The target was the NIF system FeS cluster assembly NifU C-terminal domain-containing protein.

Target sequence: MNKDLLKKKVESALEEIRPFLLSDGGDISLLSINDNIVKVQLMGNCVSCTVNQMTLKNGVEMTIKNHAPQIKEVISVE

Starting nanobody (numbered sequentially, not by an antibody scheme): QVQLVETGGGLVQPGGSLRLSCTASGFDDTSTSRTWYRQAPGKQRELVAVILVLFDMTNYTDSVRGRFTISRDNTKNMVYLQMNSLKPEDTAVYYCNVGSSESWGQGTQVTVSS

Predicted starting complex, target first:
């Protein structure tokens, strides 16, 4: 239950971000959630066309933490 | 639960402008995305614009980039779409969404015709 709820909250955050990425031909997927650390993968060829990667990574992390405040860190895997 | 009301559509000539408004209620306070979609007859609903309100980061589908502007009002939970330089191919029913909700409003019809 609590792990399933946490996953649902993280996935809801990713769904809010996905339209932004899809506009540039990108996408995002959830890889894992362990010890309140989220790993995601940014996909697609043009995720940096309008926003640099550091700004995007920070925005993804803040959105996830807004949905799931217990998350301590979000790691973007290449 | 989520309720969305789109207004501001109408009939306009090519080159004209319209401003759409979306009033949203019943959404989770953690929702940070606001989007506009449109659906023309015989086509699938397509993304038009998105704003991530925590940072005011915006993006647009290529066909409207430079002509449309998405914005929001901090005090009223409203989302706007300013549409300039309208073309006949912009004719569609326009829908807003909040937080990737599966709820949809009735939409607002935009018709661009000479």
């Amino acid at each position: 239950m609590n792990k399933d709820l946490l996953k649902k909250k993280v996935e809801s955050a990713l769904e809010e971000i996905r339209p932004f990425l899809l506009s540039d031909g990108g996408d995002i997927s959830l890889l894992s959630i362990n010890d309140n650390i989220v790993k995601v993968q940014l996909m697609g060829n043009c995720v940096s066309c309008t926003v640099n990667q550091m700004t995007l990574k920070n925005g993804v992390e803040m959105t996830i933490k807004n949905h799931a405040p217990q998350i301590k860190e979000v790691i973007s895997v290449e | 639960q989520v309720q969305l009301v789109e207004t501001g559509g109408g009939l306009v000539q090519p080159g004209g402008s319209l401003r759409l408004s979306c009033t949203a209620s019943g959404f989770d306070d953690t929702s940070t995305s606001r989007t506009w979609y449109r659906q023309a007859p015989g086509k699938q609903r397509e993304l038009v614009a998105v704003i991530l309100v925590l940072f005011d980061m915006t993006n647009y589908t290529d066909s409207v980039r430079g002509r449309f502007t998405i914005s929001r009002d901090n005090t009223k939970n409203m989302v706007y779409l300013q549409m300039n330089s309208l073309k006949p191919e912009d004719t569609a029913v326009y829908y807003c969404n909040v937080g990737s909700s599966e709820s949809w409003g009735q939409g607002t019809q935009v018709t661009v015709s000479s």

All structures and effects on binding were predicted from computer models, not measured.

## Trial 1: Thr32

In the binder's CDR1, threonine 32 was changed to leucine. The threonine had hydrogen-bonded to target Glu16 through both backbone and side chain. Under this change, predicted binding was essentially unaffected, and the starting design remained the running best. Leu32 kept the backbone bond and lay against target Thr63 and Asn66, so new packing may have offset the lost side-chain bond.

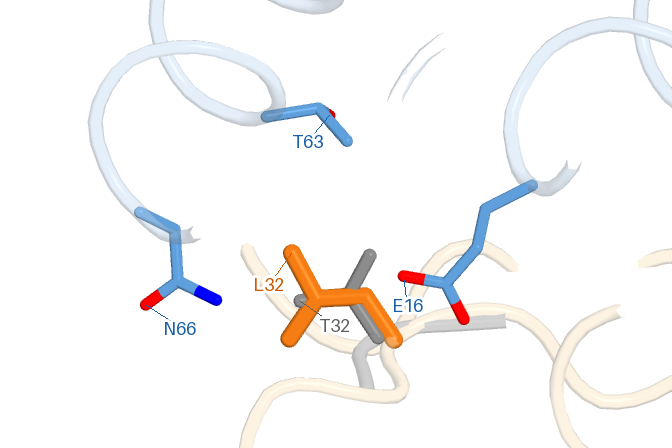
Threonine 32 (gray) to leucine (orange), with target Glu16, Thr63 and Asn66 in blue. The close-ups each come from a single predicted structure, whose polar contacts are dashed; only those that persist from model to model count as bonds in the text.

## Trial 2: Val50

Valine 50, a CDR2 residue resting on target Phe20, was changed to tyrosine. Introduced into this binder, tyrosine was a predicted setback and was dropped. The complex could not be modelled reliably, so crowding by the larger ring was only a possible explanation.

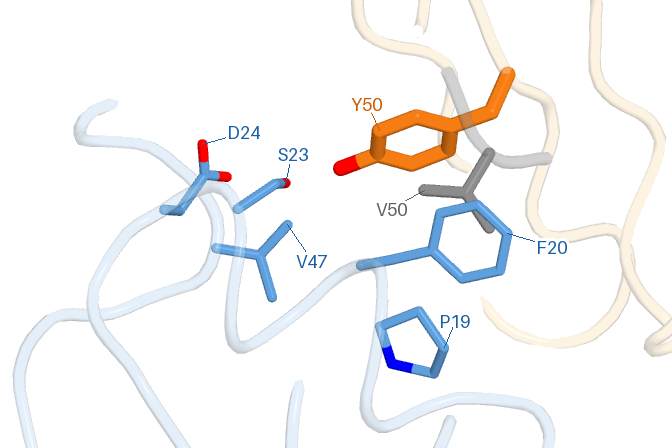
Valine 50 to tyrosine, with target Pro19, Phe20, Ser23 and Asp24.

## Trial 3: Phe55

Phenylalanine 55 in CDR2, which lay against Gly59 and Met62 on a target helix, was changed to valine. When the binder took on valine, its modelled engagement was enhanced, and this design became the running best. Val55 reached the same residues, suggesting that a compact hydrophobic group fitted this surface more comfortably than a ring.

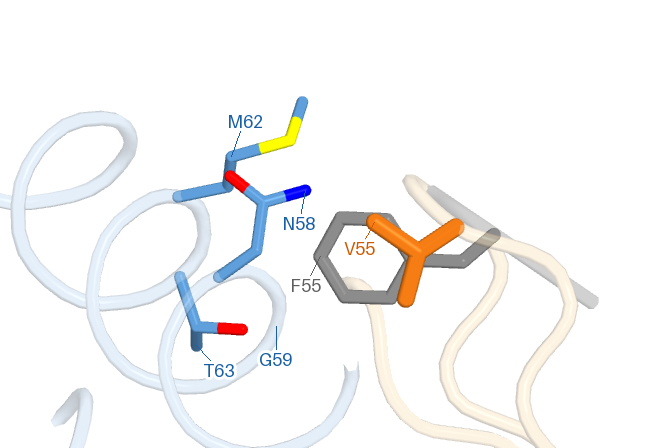
Phenylalanine 55 to valine, with target Asn58, Gly59, Met62 and Thr63.

## Trial 4: Leu52

Leucine 52 in CDR2, in contact with target Phe20, was changed to phenylalanine. The computed consequence was weaker binding, and leucine stayed. Phe52 touched target Glu16 and Ile17 as well as Phe20, while binder Thr32 reached target Asn66 and binder Asn59 bonded to target Thr50. The added contacts did not explain the loss, although the rigid ring may have fitted awkwardly.

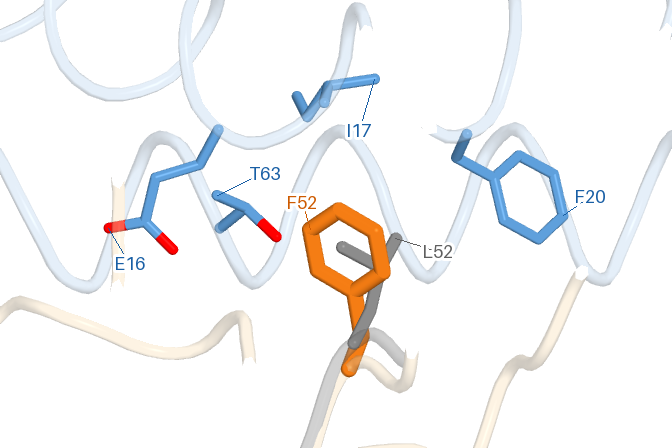
Leucine 52 to phenylalanine, with target Glu16, Ile17, Phe20 and Thr63.

## Trial 5: Leu54

Leucine 54 in CDR2, which sat against target Met62 and Asn66, was changed to threonine. Under this change, predicted binding was worse, and it was not kept. Thr54 only grazed target Met62 and Thr63. The shorter, more polar side chain probably gave up useful hydrophobic contact, which a new touch between binder Thr32 and target Asn66 did not replace.

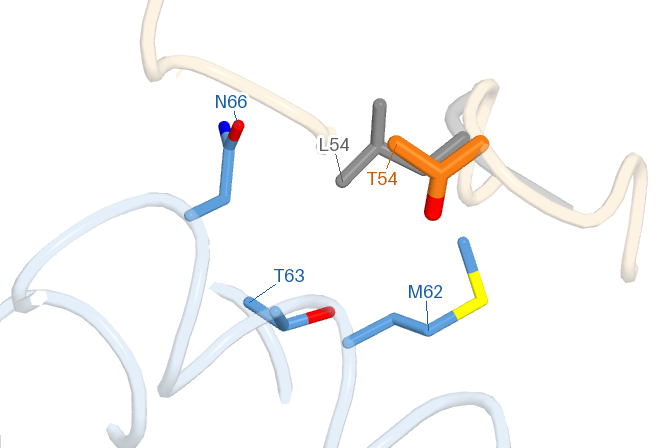
Leucine 54 to threonine, with target Met62, Thr63 and Asn66.

## Trial 6: Gly99

Glycine 99 in CDR3, which just brushed target Glu16, was changed to aspartate. In this binder, aspartate was a setback for modelled binding and was discarded. Asp99 pressed a negative charge close to that of Glu16. Hydrogen bonds were also lost from binder Thr30, Ser33 and Ser100 to target His67, Glu16 and Glu15, respectively, so repulsion probably unsettled the surrounding polar network.

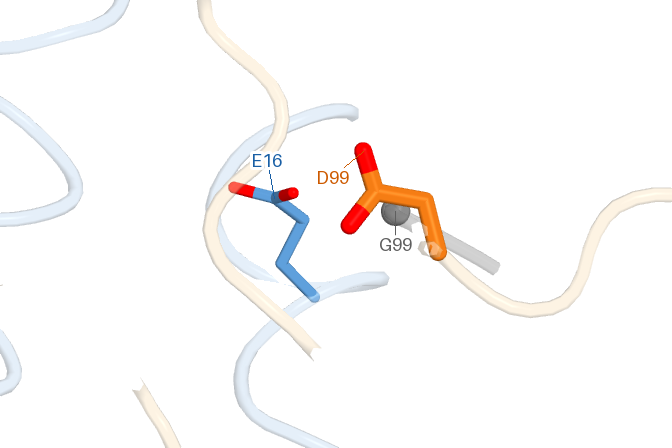
Glycine 99 to aspartate, with target Glu16.

## Trial 7: Asn59

Asparagine 59 in CDR2 was changed to phenylalanine. It had hydrogen-bonded to target Asp24 and the backbone of Phe20 while resting against Phe20 and Ser23. With phenylalanine, the binder's expected engagement was severely impaired, and the running best stood. No dependable arrangement of the complex emerged, but a ring unable to make the amide's hydrogen bonds was a plausible cause.

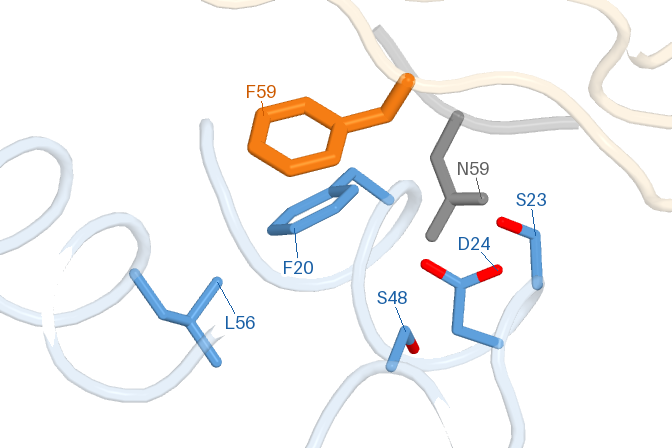
Asparagine 59 to phenylalanine, with target Phe20, Ser23 and Asp24.

## Trial 8: Thr58

Threonine 58 in CDR2, in marginal contact with target Phe20, was changed to phenylalanine. The predicted result was improved binding, and the change was carried forward. Phe58 itself only skimmed target Phe20 and Thr50, but neighbouring binder Met57 gained contact with target Val51. The benefit may therefore have been indirect, arising from how CDR2 was seated.

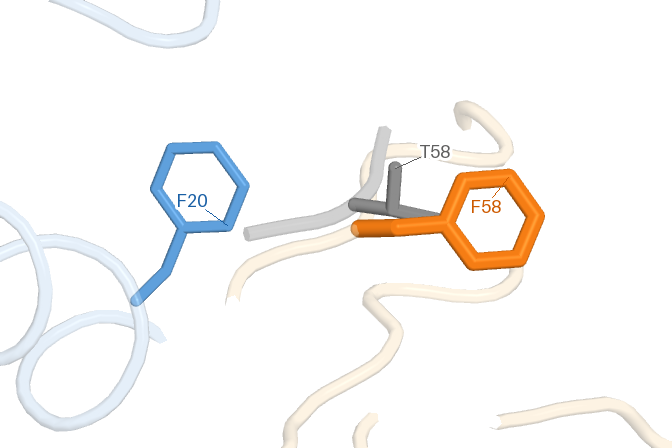
Threonine 58 to phenylalanine, with target Phe20.

## Trial 9: Leu52

Leucine 52, still against target Phe20, was changed to tryptophan. Under this change, computed binding was worse, so leucine was retained. Trp52 spread across target Ile17, Phe20, Leu56, Gly59 and Val60 and hydrogen-bonded to Thr63, which binder Leu54 now also touched. However, binder Val55 lost target Gly59 and Met62, and binder Met57 lost target Leu56. Taken with the phenylalanine result, this suggested that aromatic rings were too bulky here.

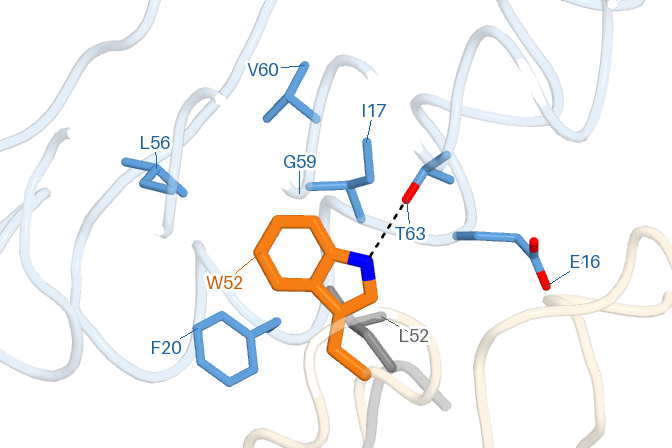
Leucine 52 to tryptophan, with target Ile17, Phe20, Leu56, Gly59, Val60 and Thr63.

## Trial 10: Asn59

Asparagine 59, by now bonded to target Thr50 as well as Asp24 and the Phe20 backbone, was changed to aspartate. Introduced here, aspartate was a large predicted setback and was rejected. Asp59 still touched Phe20, but it lost the hydrogen bonds and sat near the like charge of Asp24. Binder Leu47 gained target Ser23, while binder Val50 lost target Pro19. Replacing a hydrogen-bond donor with a repelling charge probably did the damage.

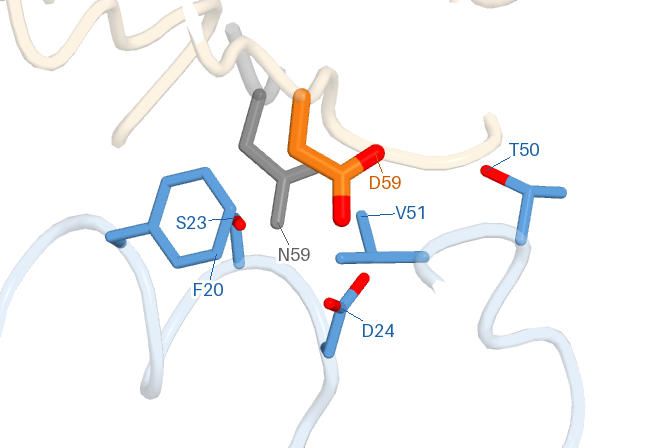
Asparagine 59 to aspartate, with target Phe20, Ser23, Asp24 and Thr50.

## Trial 11: Asn59

Asparagine 59, with the same bonds to target Phe20, Asp24 and Thr50, was changed to glutamine. When the binder took on glutamine, its modelled engagement was impaired, and asparagine stayed. Gln59 touched Phe20 and Asp24 but bonded only to Asp24. Again binder Leu47 gained target Ser23 and binder Val50 lost target Pro19. Keeping the amide seemed to limit the harm, but the extra carbon probably put it out of register.

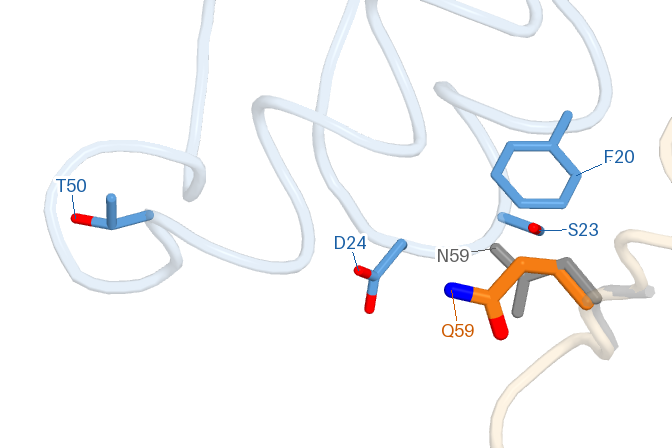
Asparagine 59 to glutamine, with target Phe20, Ser23, Asp24 and Thr50.

## Trial 12: Thr32 and Ser100

This trial changed threonine 32 to aspartate and, in CDR3, serine 100 to threonine. Thr32 had bonded to target Glu16, and Ser100 to the backbone of target Glu15. Predicted binding held about level, and neither change was adopted. Asp32 kept the backbone bond to Glu16 and bonded to target Thr63, Thr100 touched Glu15 without bonding, and binder Met57 lost target Val51. Gains and losses may have cancelled.

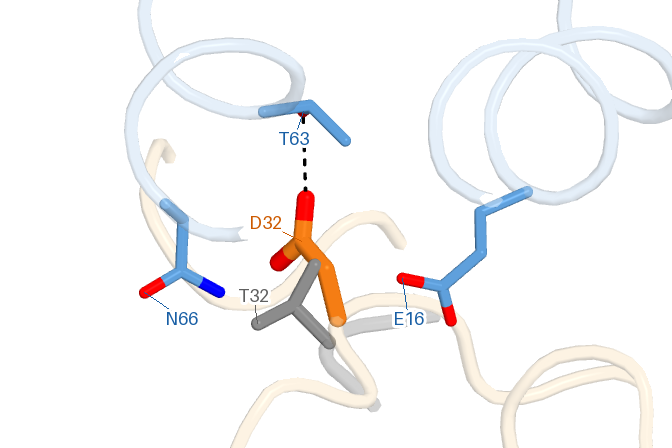
Threonine 32 to aspartate, with target Glu16, Thr63 and Asn66.

## Trial 13: Met57

Methionine 57 in CDR2, nestled among target Phe20, Val51, Thr55 and Leu56, was changed to phenylalanine. Under this change, predicted binding was far worse, and methionine remained. The binder could not be placed with confidence. Flexible methionine may have followed a contour that a rigid ring could not.

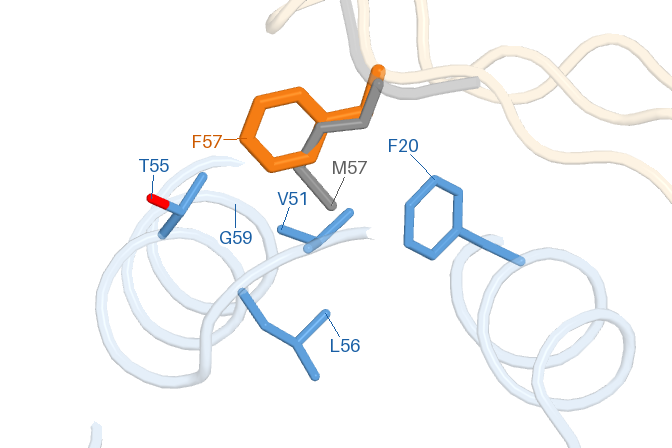
Methionine 57 to phenylalanine, with target Phe20, Val51, Thr55 and Leu56.

## Trial 14: Ser31

Serine 31 in CDR1, which scarcely reached target Glu16, was changed to isoleucine. Introduced into this binder, isoleucine was an improvement for computed binding and joined the running best. Ile31 settled against Glu16, although binder Met57 lost target Val51. The larger side chain probably covered the glutamate's nonpolar stem while leaving its charged end free for hydrogen bonds.

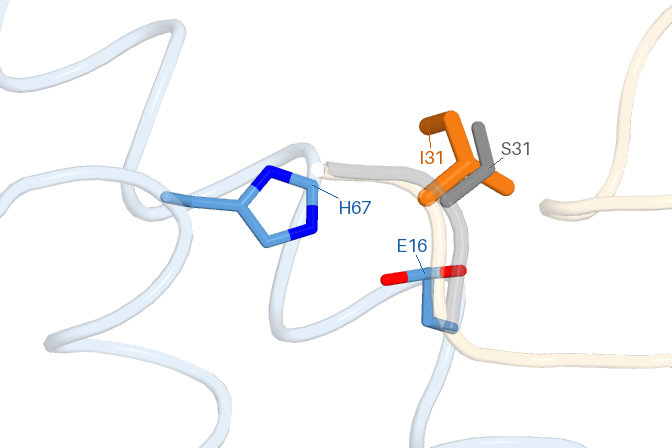
Serine 31 to isoleucine, with target Glu16 and His67.

## Trial 15: Asn59

Asparagine 59 to phenylalanine was tried again, now alongside Ile31 and Phe58. The asparagine had touched target Ser23 and bonded to Asp24, Thr50 and the Phe20 backbone. With the ring in place, predicted engagement was greatly impaired, and the change was dropped. Phe59 lay against Phe20 and Ser23 without hydrogen bonds. Binder Met57 gained target Thr55, and binder Ser100 lost its bond to target Glu15. Packing apparently could not replace the polar contacts.

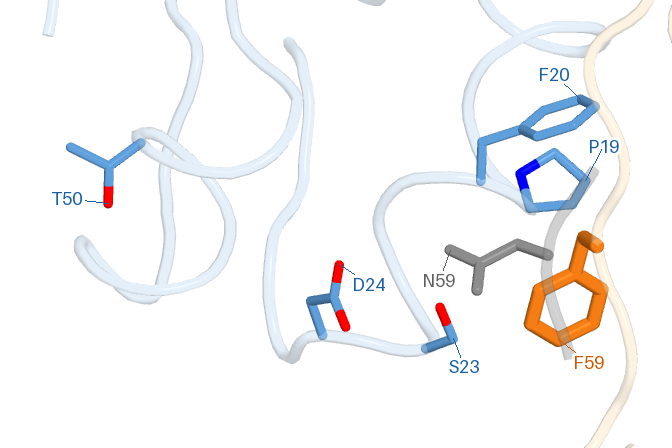
Asparagine 59 to phenylalanine, with target Pro19, Phe20, Ser23, Asp24 and Thr50.

## Trial 16: Thr35

Threonine 35 in CDR1, in faint contact with target Pro19, was changed to valine. Modelled binding held roughly steady, leaving the running best as it was. Val35 made no lasting contact with the target, suggesting that this position contributed little to the interface.

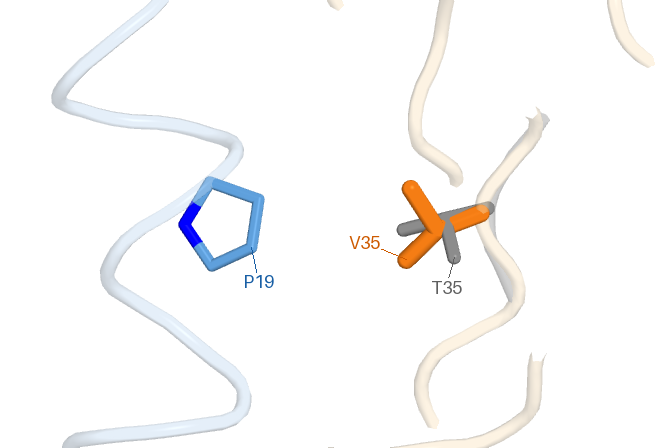
Threonine 35 to valine, with target Pro19.

## Trial 17: Leu52 and Ser100

This trial changed leucine 52 to isoleucine and serine 100 to tyrosine. Leu52 had touched target Phe20, and Ser100 had bonded to the backbone of target Glu15. Under the pair, predicted binding was better, and both were carried forward. Ile52 met target Ile17 instead, while Tyr100 traded the hydrogen bond for packing along target Ser12, Glu15 and Glu16. Either could have improved the fit to this helix, but neither was tested alone.

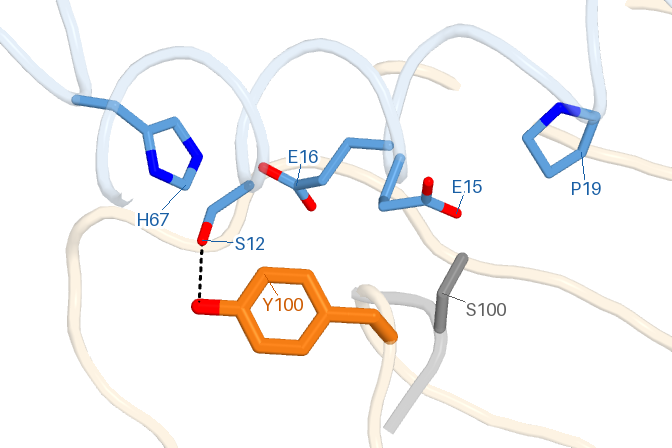
Serine 100 to tyrosine, with target Ser12, Glu15 and Glu16.

## Trial 18: Ser33 and Asn59

The changes were serine 33 to threonine, in CDR1, and asparagine 59 to leucine. Ser33 had held target Glu16 through backbone and side-chain hydrogen bonds, and Asn59 had bonded to target Phe20, Asp24 and Thr50. Introduced together, they were a major predicted setback and were discarded. No trustworthy model of the complex resulted. Loss of the amide fitted earlier results at position 59, though Thr33 may have contributed.

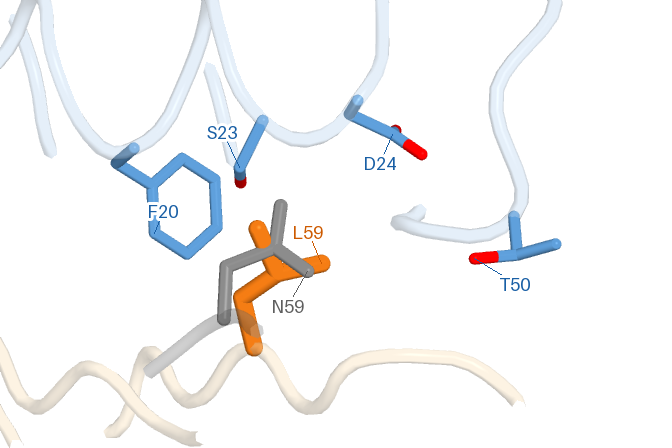
Asparagine 59 to leucine, with target Phe20, Ser23, Asp24 and Thr50.

## Trial 19: Ile52 and Asn59

The changes were isoleucine 52 to aspartate and asparagine 59 to aspartate. Ile52 had rested on target Ile17, and Asn59 had bonded to target Phe20, Asp24 and Thr50. When the binder took on both, its expected engagement was severely impaired, and neither was kept. The binder shifted, with Asp52 against target Phe20 and Asp59 bonded to target Ser23 but close to Asp24. Repulsion probably hurt again, perhaps compounded by placing a charge on a hydrophobic patch.

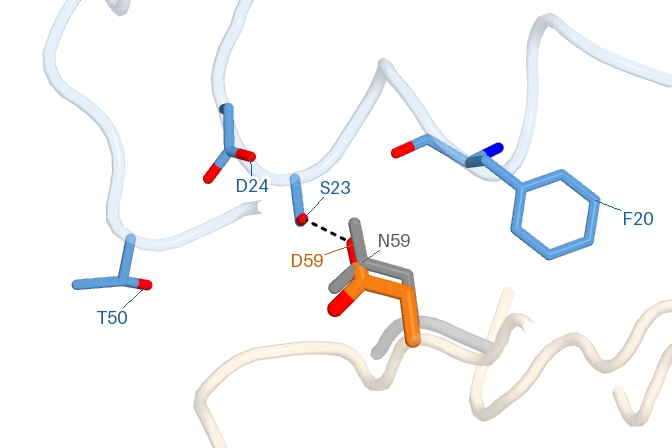
Asparagine 59 to aspartate, with target Phe20, Ser23, Asp24 and Thr50.

## The best design and what the target favored

The best design changed serine 31 to isoleucine, leucine 52 to isoleucine, phenylalanine 55 to valine, threonine 58 to phenylalanine and serine 100 to tyrosine. It was predicted to bind far better than the start, with a confidently modelled interface.

Final sequence: QVQLVETGGGLVQPGGSLRLSCTASGFDDTITSRTWYRQAPGKQRELVAVIIVLVDMFNYTDSVRGRFTISRDNTKNMVYLQMNSLKPEDTAVYYCNVGYSESWGQGTQVTVSS

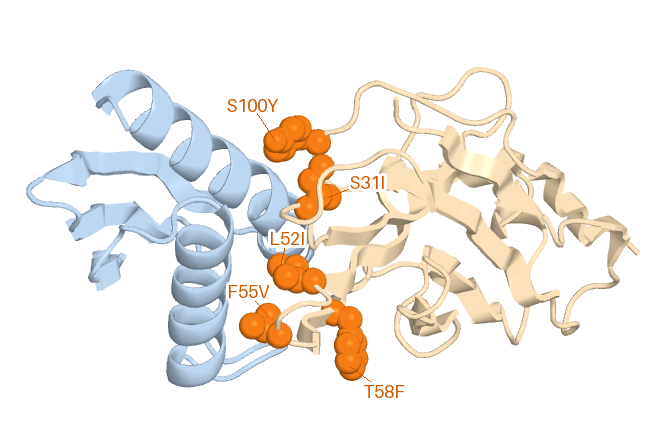
The final complex, with the target in pale blue, the binder in pale orange and the changed side chains as orange spheres.

The predictions favored a hydrophobic centre of aliphatic or flexible binder side chains: Leu47 and Val50 on target Pro19, Val50 and Met57 on target Phe20, Ile52 on target Ile17, and Leu54 and Val55 around target Met62. Aromatic rings fared worse at binder positions 50, 52, 55 and 57, even where they added contacts, as did the small, polar threonine at 54. Rings were better placed at 58, which hardly met the target, and at 100, where tyrosine was favored in combination with Ile52.

On either side of that centre, the predictions favored precise polar partners for the target's acids. Target Glu16 took hydrogen bonds from binder Thr32 and Ser33, with cover from Ile31, although the side chain at 32 was replaceable. Nearby, the backbone of binder Thr30 bonded to target Asn66 and His67. Target Asp24 took a salt bridge from binder Arg65 and a hydrogen bond from binder Asn59, whose short, neutral amide no tested replacement matched. The models argued for keeping that asparagine and avoiding negative charge at binder positions 59 and 99, beside target Asp24 and Glu16.